User: The target is a MarR family DNA-binding transcriptional regulator from Nonomuraea, and the binder is a 68-residue minibinder.

Target sequence: MADKELAELLHLVGRRLRHGYVARLVPLGLNPGQARALRVLADAEGPLRMVRLADELRIVPRSLTPVVDALEAAGLARREVDPANRRSTLVVITPRGRELSGRARDARRQAGEELFAVLAEAEREQLRGLLAQVDAQFR

Starting binder: DDDDDEEEEEEEILALWDKVASELSKKVYKYLKSLGFSDEKAKKILRAFMTKLQEAFMALFAKKFMND

Modelled complex:
Amino acid sequence: MADKELAELLHLVGRRLRHGYVARLVPLGLNPGQARALRVLADAEGPLRMVRLADELRIVPRSLTPVVDALEAAGLARREVDPANRRSTLVVITPRGRELSGRARDARRQAGEELFAVLAEAEREQLRGLLAQVDAQFR
Amino acid sequence: DDDDDEEEEEEEILALWDKVASELSKKVYKYLKSLGFSDEKAKKILRAFMTKLQEAFMALFAKKFMND
């Protein structure tokens, strides 16, 4: 068996984490893009303008419209007219949307716990520390 | 890399689904209204329908692209 480089291993493990997460989103009726949008709305301290939400998600506003439509159709978010600017639309998370956002966060955590279960607790903590060290260089 | 191309295709398919679901929800809402349902009841029925449909789509998507 050929040894794999660290970067390749990280990519492959990351993909498996994503797959475990997506599998756990299935019973929630969410796709990853919708879950990301819901999380941004849940973390906001109030309504967000469509332009701001698109910026937070790093997508063009045109791509955001179908995502918000899907969330609204499922009762997870709603649109409001911005009273300060009628050309602007505000997006507001609903109580059901906030509940599902919490479940999606749990889904990601559970996917990680399952993925790394093969490692001992001390090994997981060492790995966490090393990854945090690398991540800190980009903050 | 083939993994990067696969992830791009997955994102495109998910984005396409959102667009298709958006258009479908508008047509279903209009149909429910034509049957005489109130706005509130039509939205409730639409929510239940679209939630189940997306759950089914995500199950198929996961089966196709994400070996359990």

Where does the binder sit?

Reply: Its two helices cover a site with three parts: a basic patch at target R15, R18 and H19, a stretch from V22 through a loop to Q34, and a helix running through P66 to A74. All structures and binding changes described here are computed, and none has been checked by experiment.

User: What does the first step, K19->I + R47->M in the binder, do?

Reply: K19, on the first helix, rests against target P66, and R47, on the second, lies over target A74 and G75. Predicted binding is greatly reduced. The variant has no reliable placement on the target, so contacts cannot explain the loss. The starting design remains the parent, the one each step builds on.

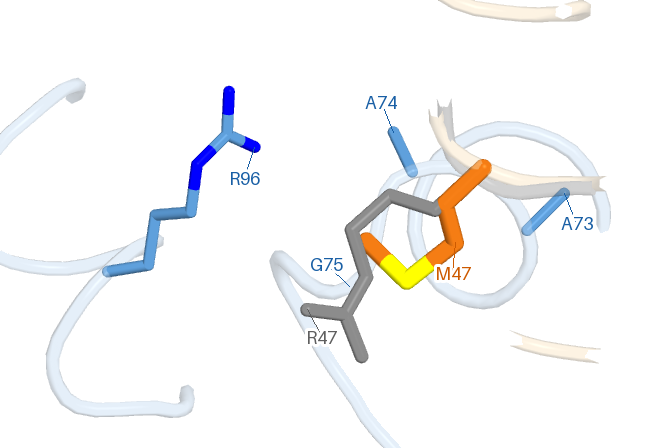
R47->M near target A73, A74, G75 and R96, overlaid on the parent's pose, with the old side chain gray, the new one orange and target residues blue. The close-ups each come from a single predicted structure, whose polar contacts are dashed; a bond that most other predictions lack is treated as absent in the text.

User: What about D18->N + M66->I?

Reply: D18, on the first helix, hydrogen-bonds to target N31 and Q34 and touches target P66. M66, late in the second helix, meets target H19 and V22. The pair improves predicted binding and becomes the parent. Both new residues keep those contacts, while binder D3 reaches target R15 and binder E10 gains a hydrogen bond to target H19. A neutral amide may be easier to bury than a carboxylate, though either substitution could be responsible.

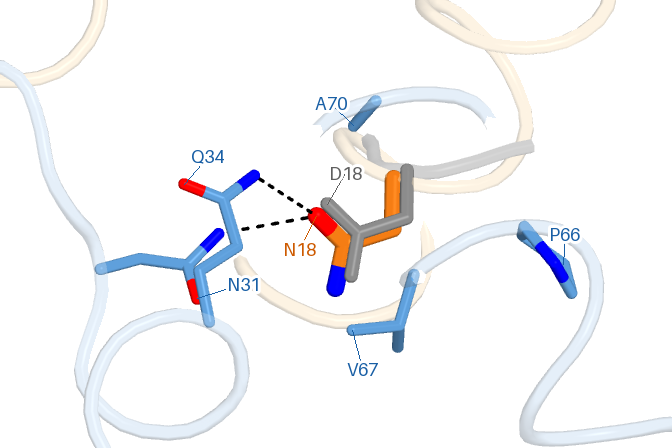
D18->N among target N31, Q34, P66, V67 and A70.

User: And D4->N + E10->K?

Reply: D4 hydrogen-bonds to target H11. E10 forms salt bridges with target R15 and R18, besides its bond to H19. Predicted binding is reduced. N4 only grazes target H11, K10 finds no lasting partner, and binder F61 loses target V22. Putting a positive charge beside two arginines is a likely cost, although it is not tested alone.

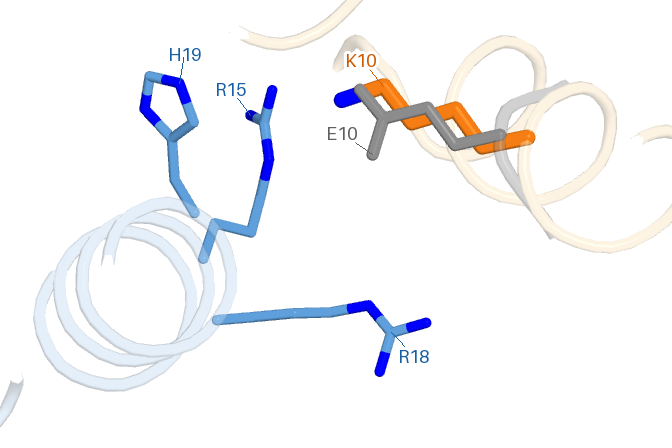
E10->K with target R15, R18 and H19.

User: How does D4->N + R47->L fare?

Reply: In the parent, D4 bonds to target H11, and R47 covers target A74 and G75 at a helix end. This step reduces predicted binding. N4 loses the hydrogen bond, and L47 retains only target A74. Either loss could matter.

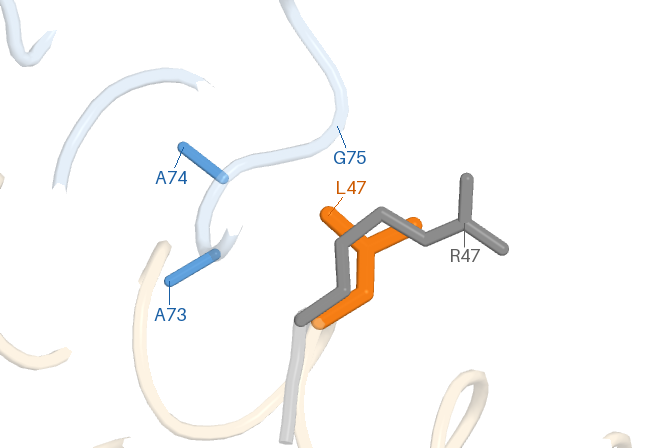
R47->L beside target A73, A74 and G75.

User: What happens with R47->Y + M58->W?

Reply: R47 touches target A74 and G75, while M58, on the second helix, nestles against target V26, L30 and N31. Predicted binding is sharply reduced, and no dependable bound arrangement emerges. Tryptophan may be too bulky for a spot that suits flexible methionine, but the tyrosine could also be responsible.

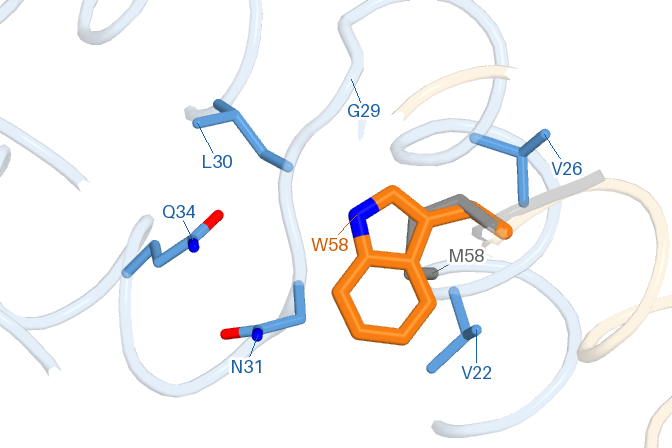
M58->W with target V22, V26, G29, L30, N31 and Q34.

User: And M58->S + A59->W?

Reply: M58 sits against target V26, L30 and N31, whereas A59 only brushes V26. There is a large reduction in predicted binding. The binder's position becomes uncertain, so new contacts cannot be read. Serine plausibly gives up methionine's nonpolar packing, and the added tryptophan may carry its own cost.

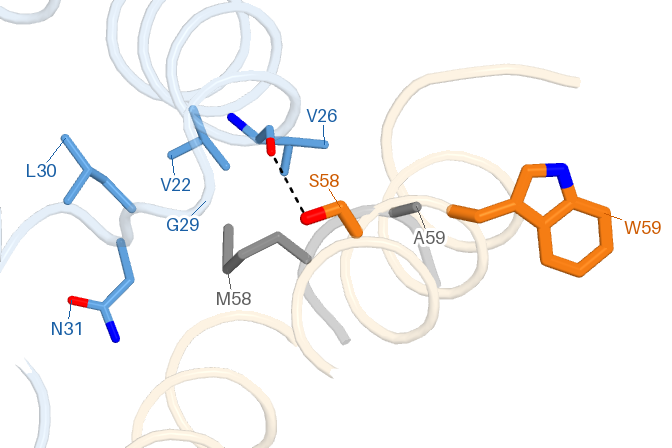
M58->S + A59->W near target V22, V26, G29, L30 and N31.

User: What does D4->Y do alone?

Reply: D4, near the binder's N-terminus, touches and hydrogen-bonds to target H11. Predicted binding is essentially unchanged, and the parent stays. Y4 hardly reaches the histidine, so that bond appears dispensable. This suggests that E10->K and R47->L mattered more than the D4->N that accompanied them.

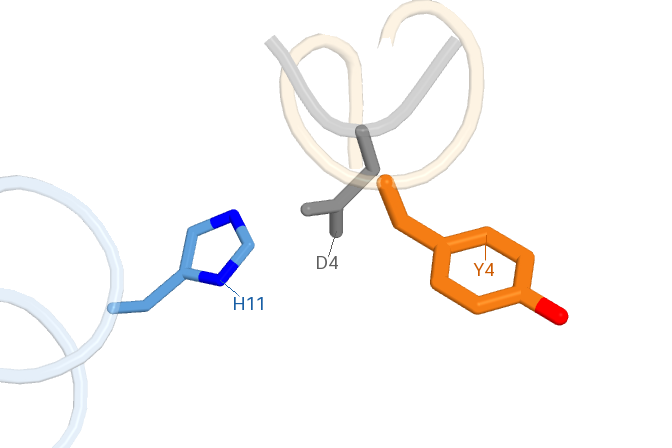
D4->Y next to target H11.

User: What about R47->H + F65->G?

Reply: R47 lies on target A74 and G75, and F65 has marginal contact with target H19. Together they reduce predicted binding. H47 bonds to the backbone of target E72 and touches A73 through G75. However, binder E10 loses its bond to target H19, and binder I66 loses target H19 and V22. Glycine may loosen the end of the second helix, though the histidine's share is unknown.

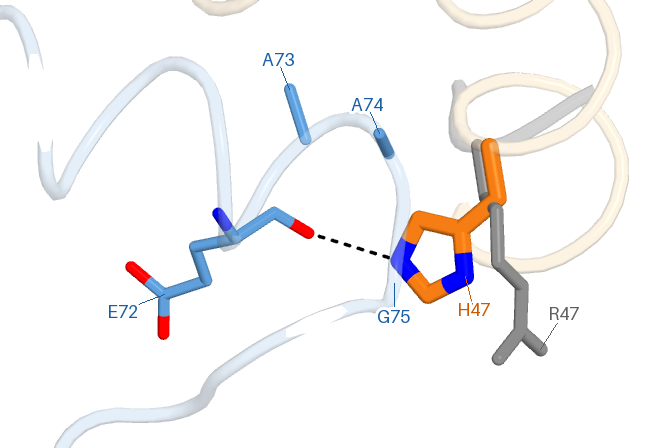
R47->H with target E72, A73, A74 and G75.

User: How about R47->A + Q54->S?

Reply: R47 covers target A74 and G75. Q54, midway along the second helix, touches target G29 and hydrogen-bonds to its backbone and to target Q34. Predicted binding is improved, and both substitutions pass into the parent. A47 touches target A74 and makes a backbone-to-backbone hydrogen bond with target A73. S54 gives up both bonds but still meets target G29, as binder M58 now does, while binder L14 loses target P32. Smaller side chains may let the helix settle closer, although neither earns the credit alone.

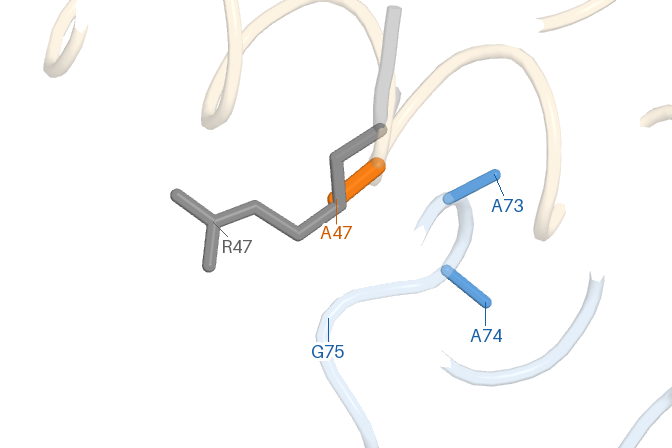
R47->A beside target A73, A74 and G75.

User: What follows from A59->F?

Reply: A59 is at the rim, just within reach of target V26. The substitution leaves predicted binding about unchanged and is not kept. Phenylalanine also merely skims that valine, so its extra nonpolar surface probably goes unused.

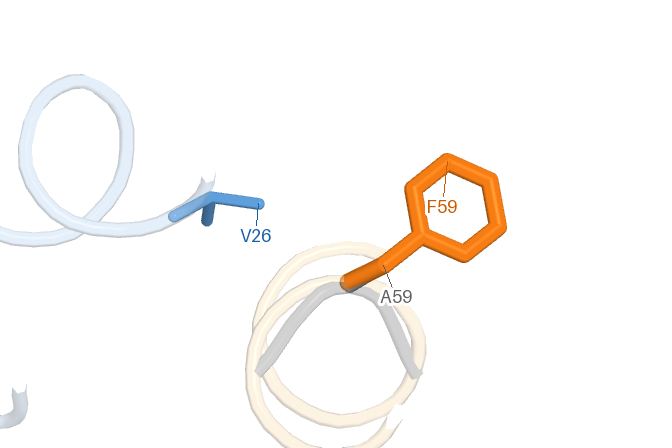
A59->F near target V26.

User: And A47->L?

Reply: A47 has the backbone bond to target A73 and rests on target A74. Predicted binding is greatly reduced, with no trustworthy placement for the variant. This single substitution shows that alanine is preferred over leucine here, probably because a closely seated helix leaves little room for a branched side chain.

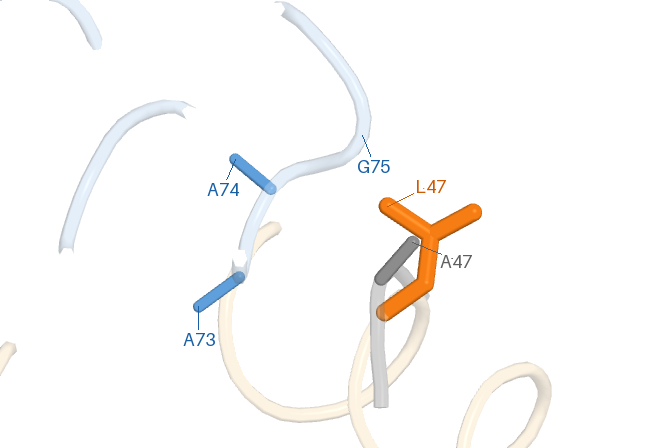
A47->L with target A73, A74 and G75.

User: What does E7->F + E11->A do?

Reply: On the first helix, E7 lightly contacts target H11 and R15, and E11 forms a salt bridge with target R18. The pair reduces predicted binding severely. No well-defined complex remains to inspect. Removing two acids probably weakens attraction to the basic patch, though the phenylalanine's bulk could contribute.

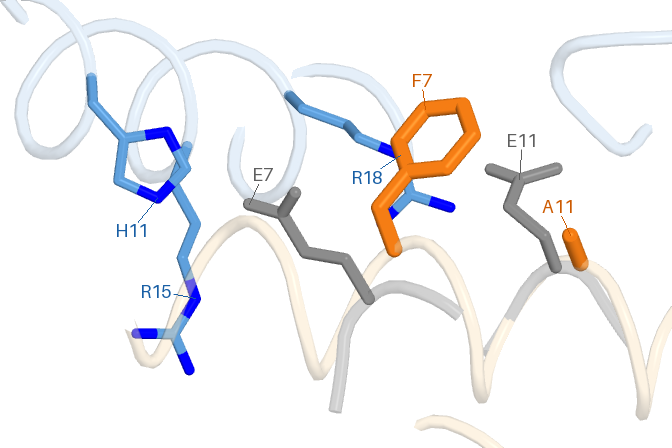
E7->F + E11->A overlaid on the parent's pose, near target H11, R15 and R18.

User: What about N18->D + A47->I?

Reply: N18 bonds to target N31 and Q34 and touches target P66, while A47 sits against target A73 and A74. Here predicted binding is reduced. D18 keeps the same partners. I47 touches target A74 and G75 but lacks the backbone bond, and binder L46 loses target A73. That fits a larger residue pushing the helix away, although the restored charge may cost something too.

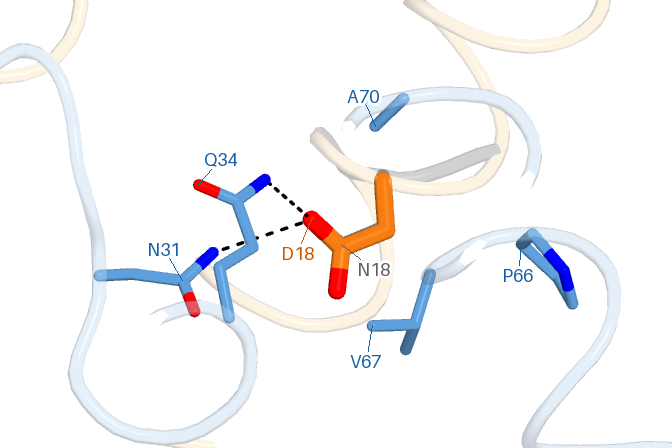
N18->D among target N31, Q34, P66, V67 and A70.

User: And A47->Y + I66->Q?

Reply: A47 bonds to target A73 and touches A74, and I66 lies against target H19 and V22. Predicted binding is strongly reduced. Y47 spreads over target A73 through G75 without the backbone bond, and binder E55 loses target G29. Q66 keeps both neighbors and adds a hydrogen bond to target H19. The added contacts may not repay the loss of close seating, but the two effects cannot be separated.

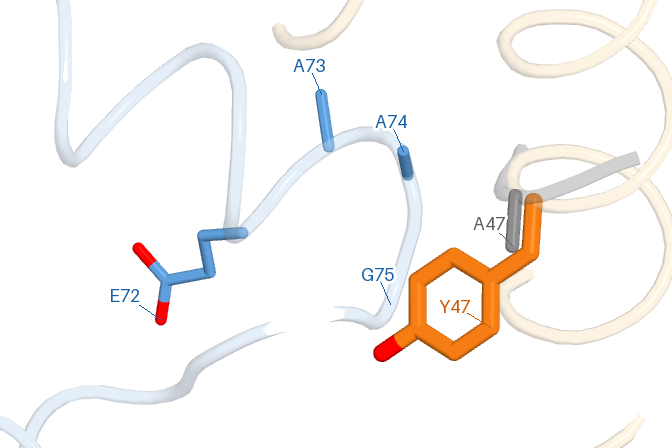
A47->Y beside target E72, A73, A74 and G75.

User: How does E55->Q fare?

Reply: E55, on the second helix, touches G29 in the target's loop. This substitution improves predicted binding and joins the parent. Q55 keeps that contact, reaches target P27 and hydrogen-bonds to its backbone. The likely reason is that an amide can donate a hydrogen bond to a backbone carbonyl, which a charged glutamate cannot.

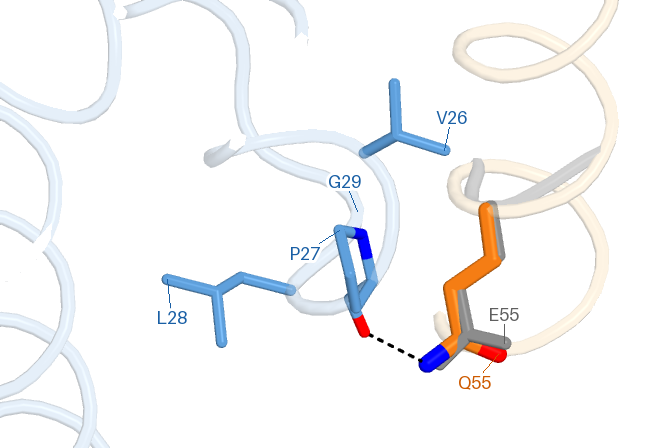
E55->Q with target V26, P27, L28 and G29.

User: What about F37->Y?

Reply: F37 lies in the loop between the binder's helices, with no persistent target contact. Predicted binding is effectively unchanged, so the parent keeps phenylalanine. Tyrosine finds no partner either, presumably because it is too far from the interface.

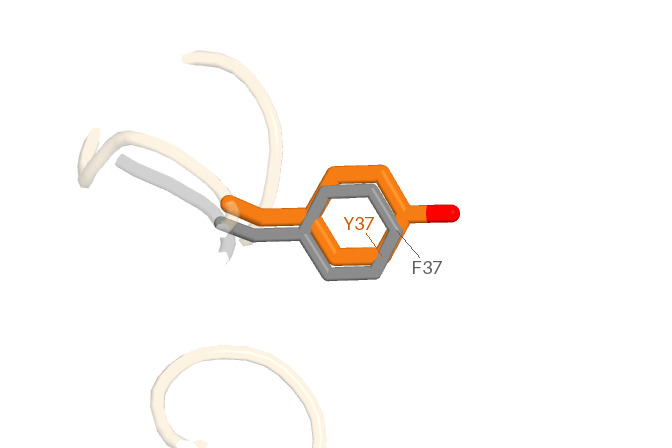
F37->Y, with no target residue close enough to draw.

User: And E6->K + E7->D?

Reply: In the current parent, both glutamates form salt bridges with target R15. Predicted binding comes out roughly unchanged, and neither substitution is carried forward. K6 scarcely contacts target R15, but D7 bridges to both R15 and R18, and binder D3 gains contact with target R15. Neighboring acids may compensate for the reversed charge.

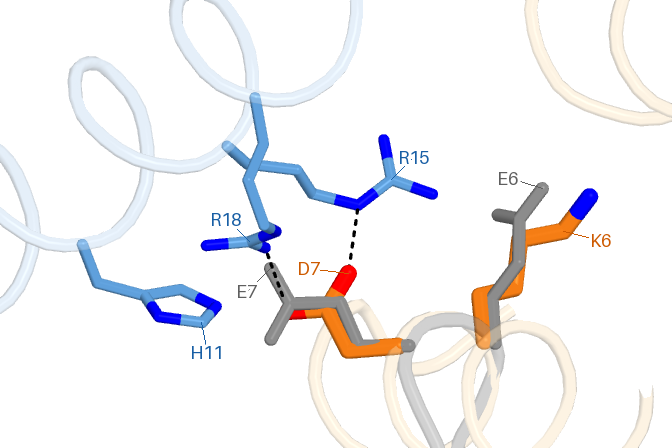
E6->K + E7->D near target H11, R15 and R18.

User: Which design is best overall?

Reply: It carries D18->N + R47->A + Q54->S + E55->Q + M66->I. Its predicted binding is greatly improved over the start, and its interface is modeled with confidence.

Final binder: DDDDDEEEEEEEILALWNKVASELSKKVYKYLKSLGFSDEKAKKILAAFMTKLSQAFMALFAKKFIND

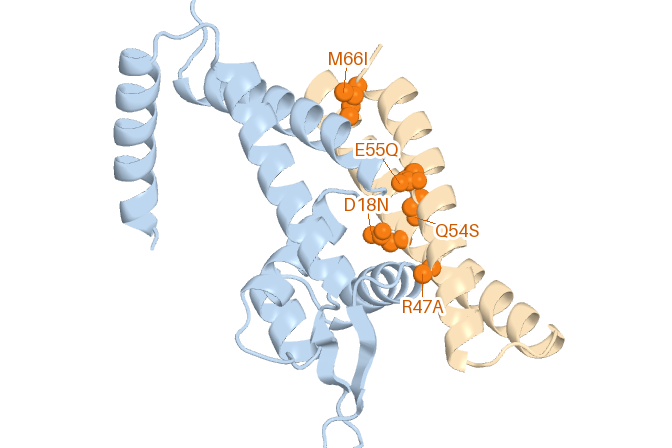
The final complex, with the target pale blue, the binder pale orange and side chains that differ from the start as orange spheres.

User: What does this target want from a binder?

Reply: On the binder's first helix, the predictions favor acids facing target R15, R18 and H19, particularly E10 and the E7 and E11 pair. Further along, binder N18 offers an amide to target N31 and Q34, K19 rests on target P66, and S22 and K26 give target D69 polar partners, although those last two are never varied.

On the second helix, they favor a small alanine at 47 against target A73 and A74, and a hydrogen-bond donor, glutamine, at 55 for the backbone of target P27. Single substitutions support both. Support for a small serine at 54, a flexible nonpolar methionine at 58 against the target's loop, and a nonpolar isoleucine at 66 by target H19 and V22 comes only from paired changes.

The predictions argue against enlarging A47 and, less directly, against placing lysine at 10, removing both acids at 7 and 11, swapping M58 for something tiny or bulky, or putting glycine at 65. Aromatic substitutions at binder positions 4, 37 and 59, on or beyond the rim, bring no predicted gain.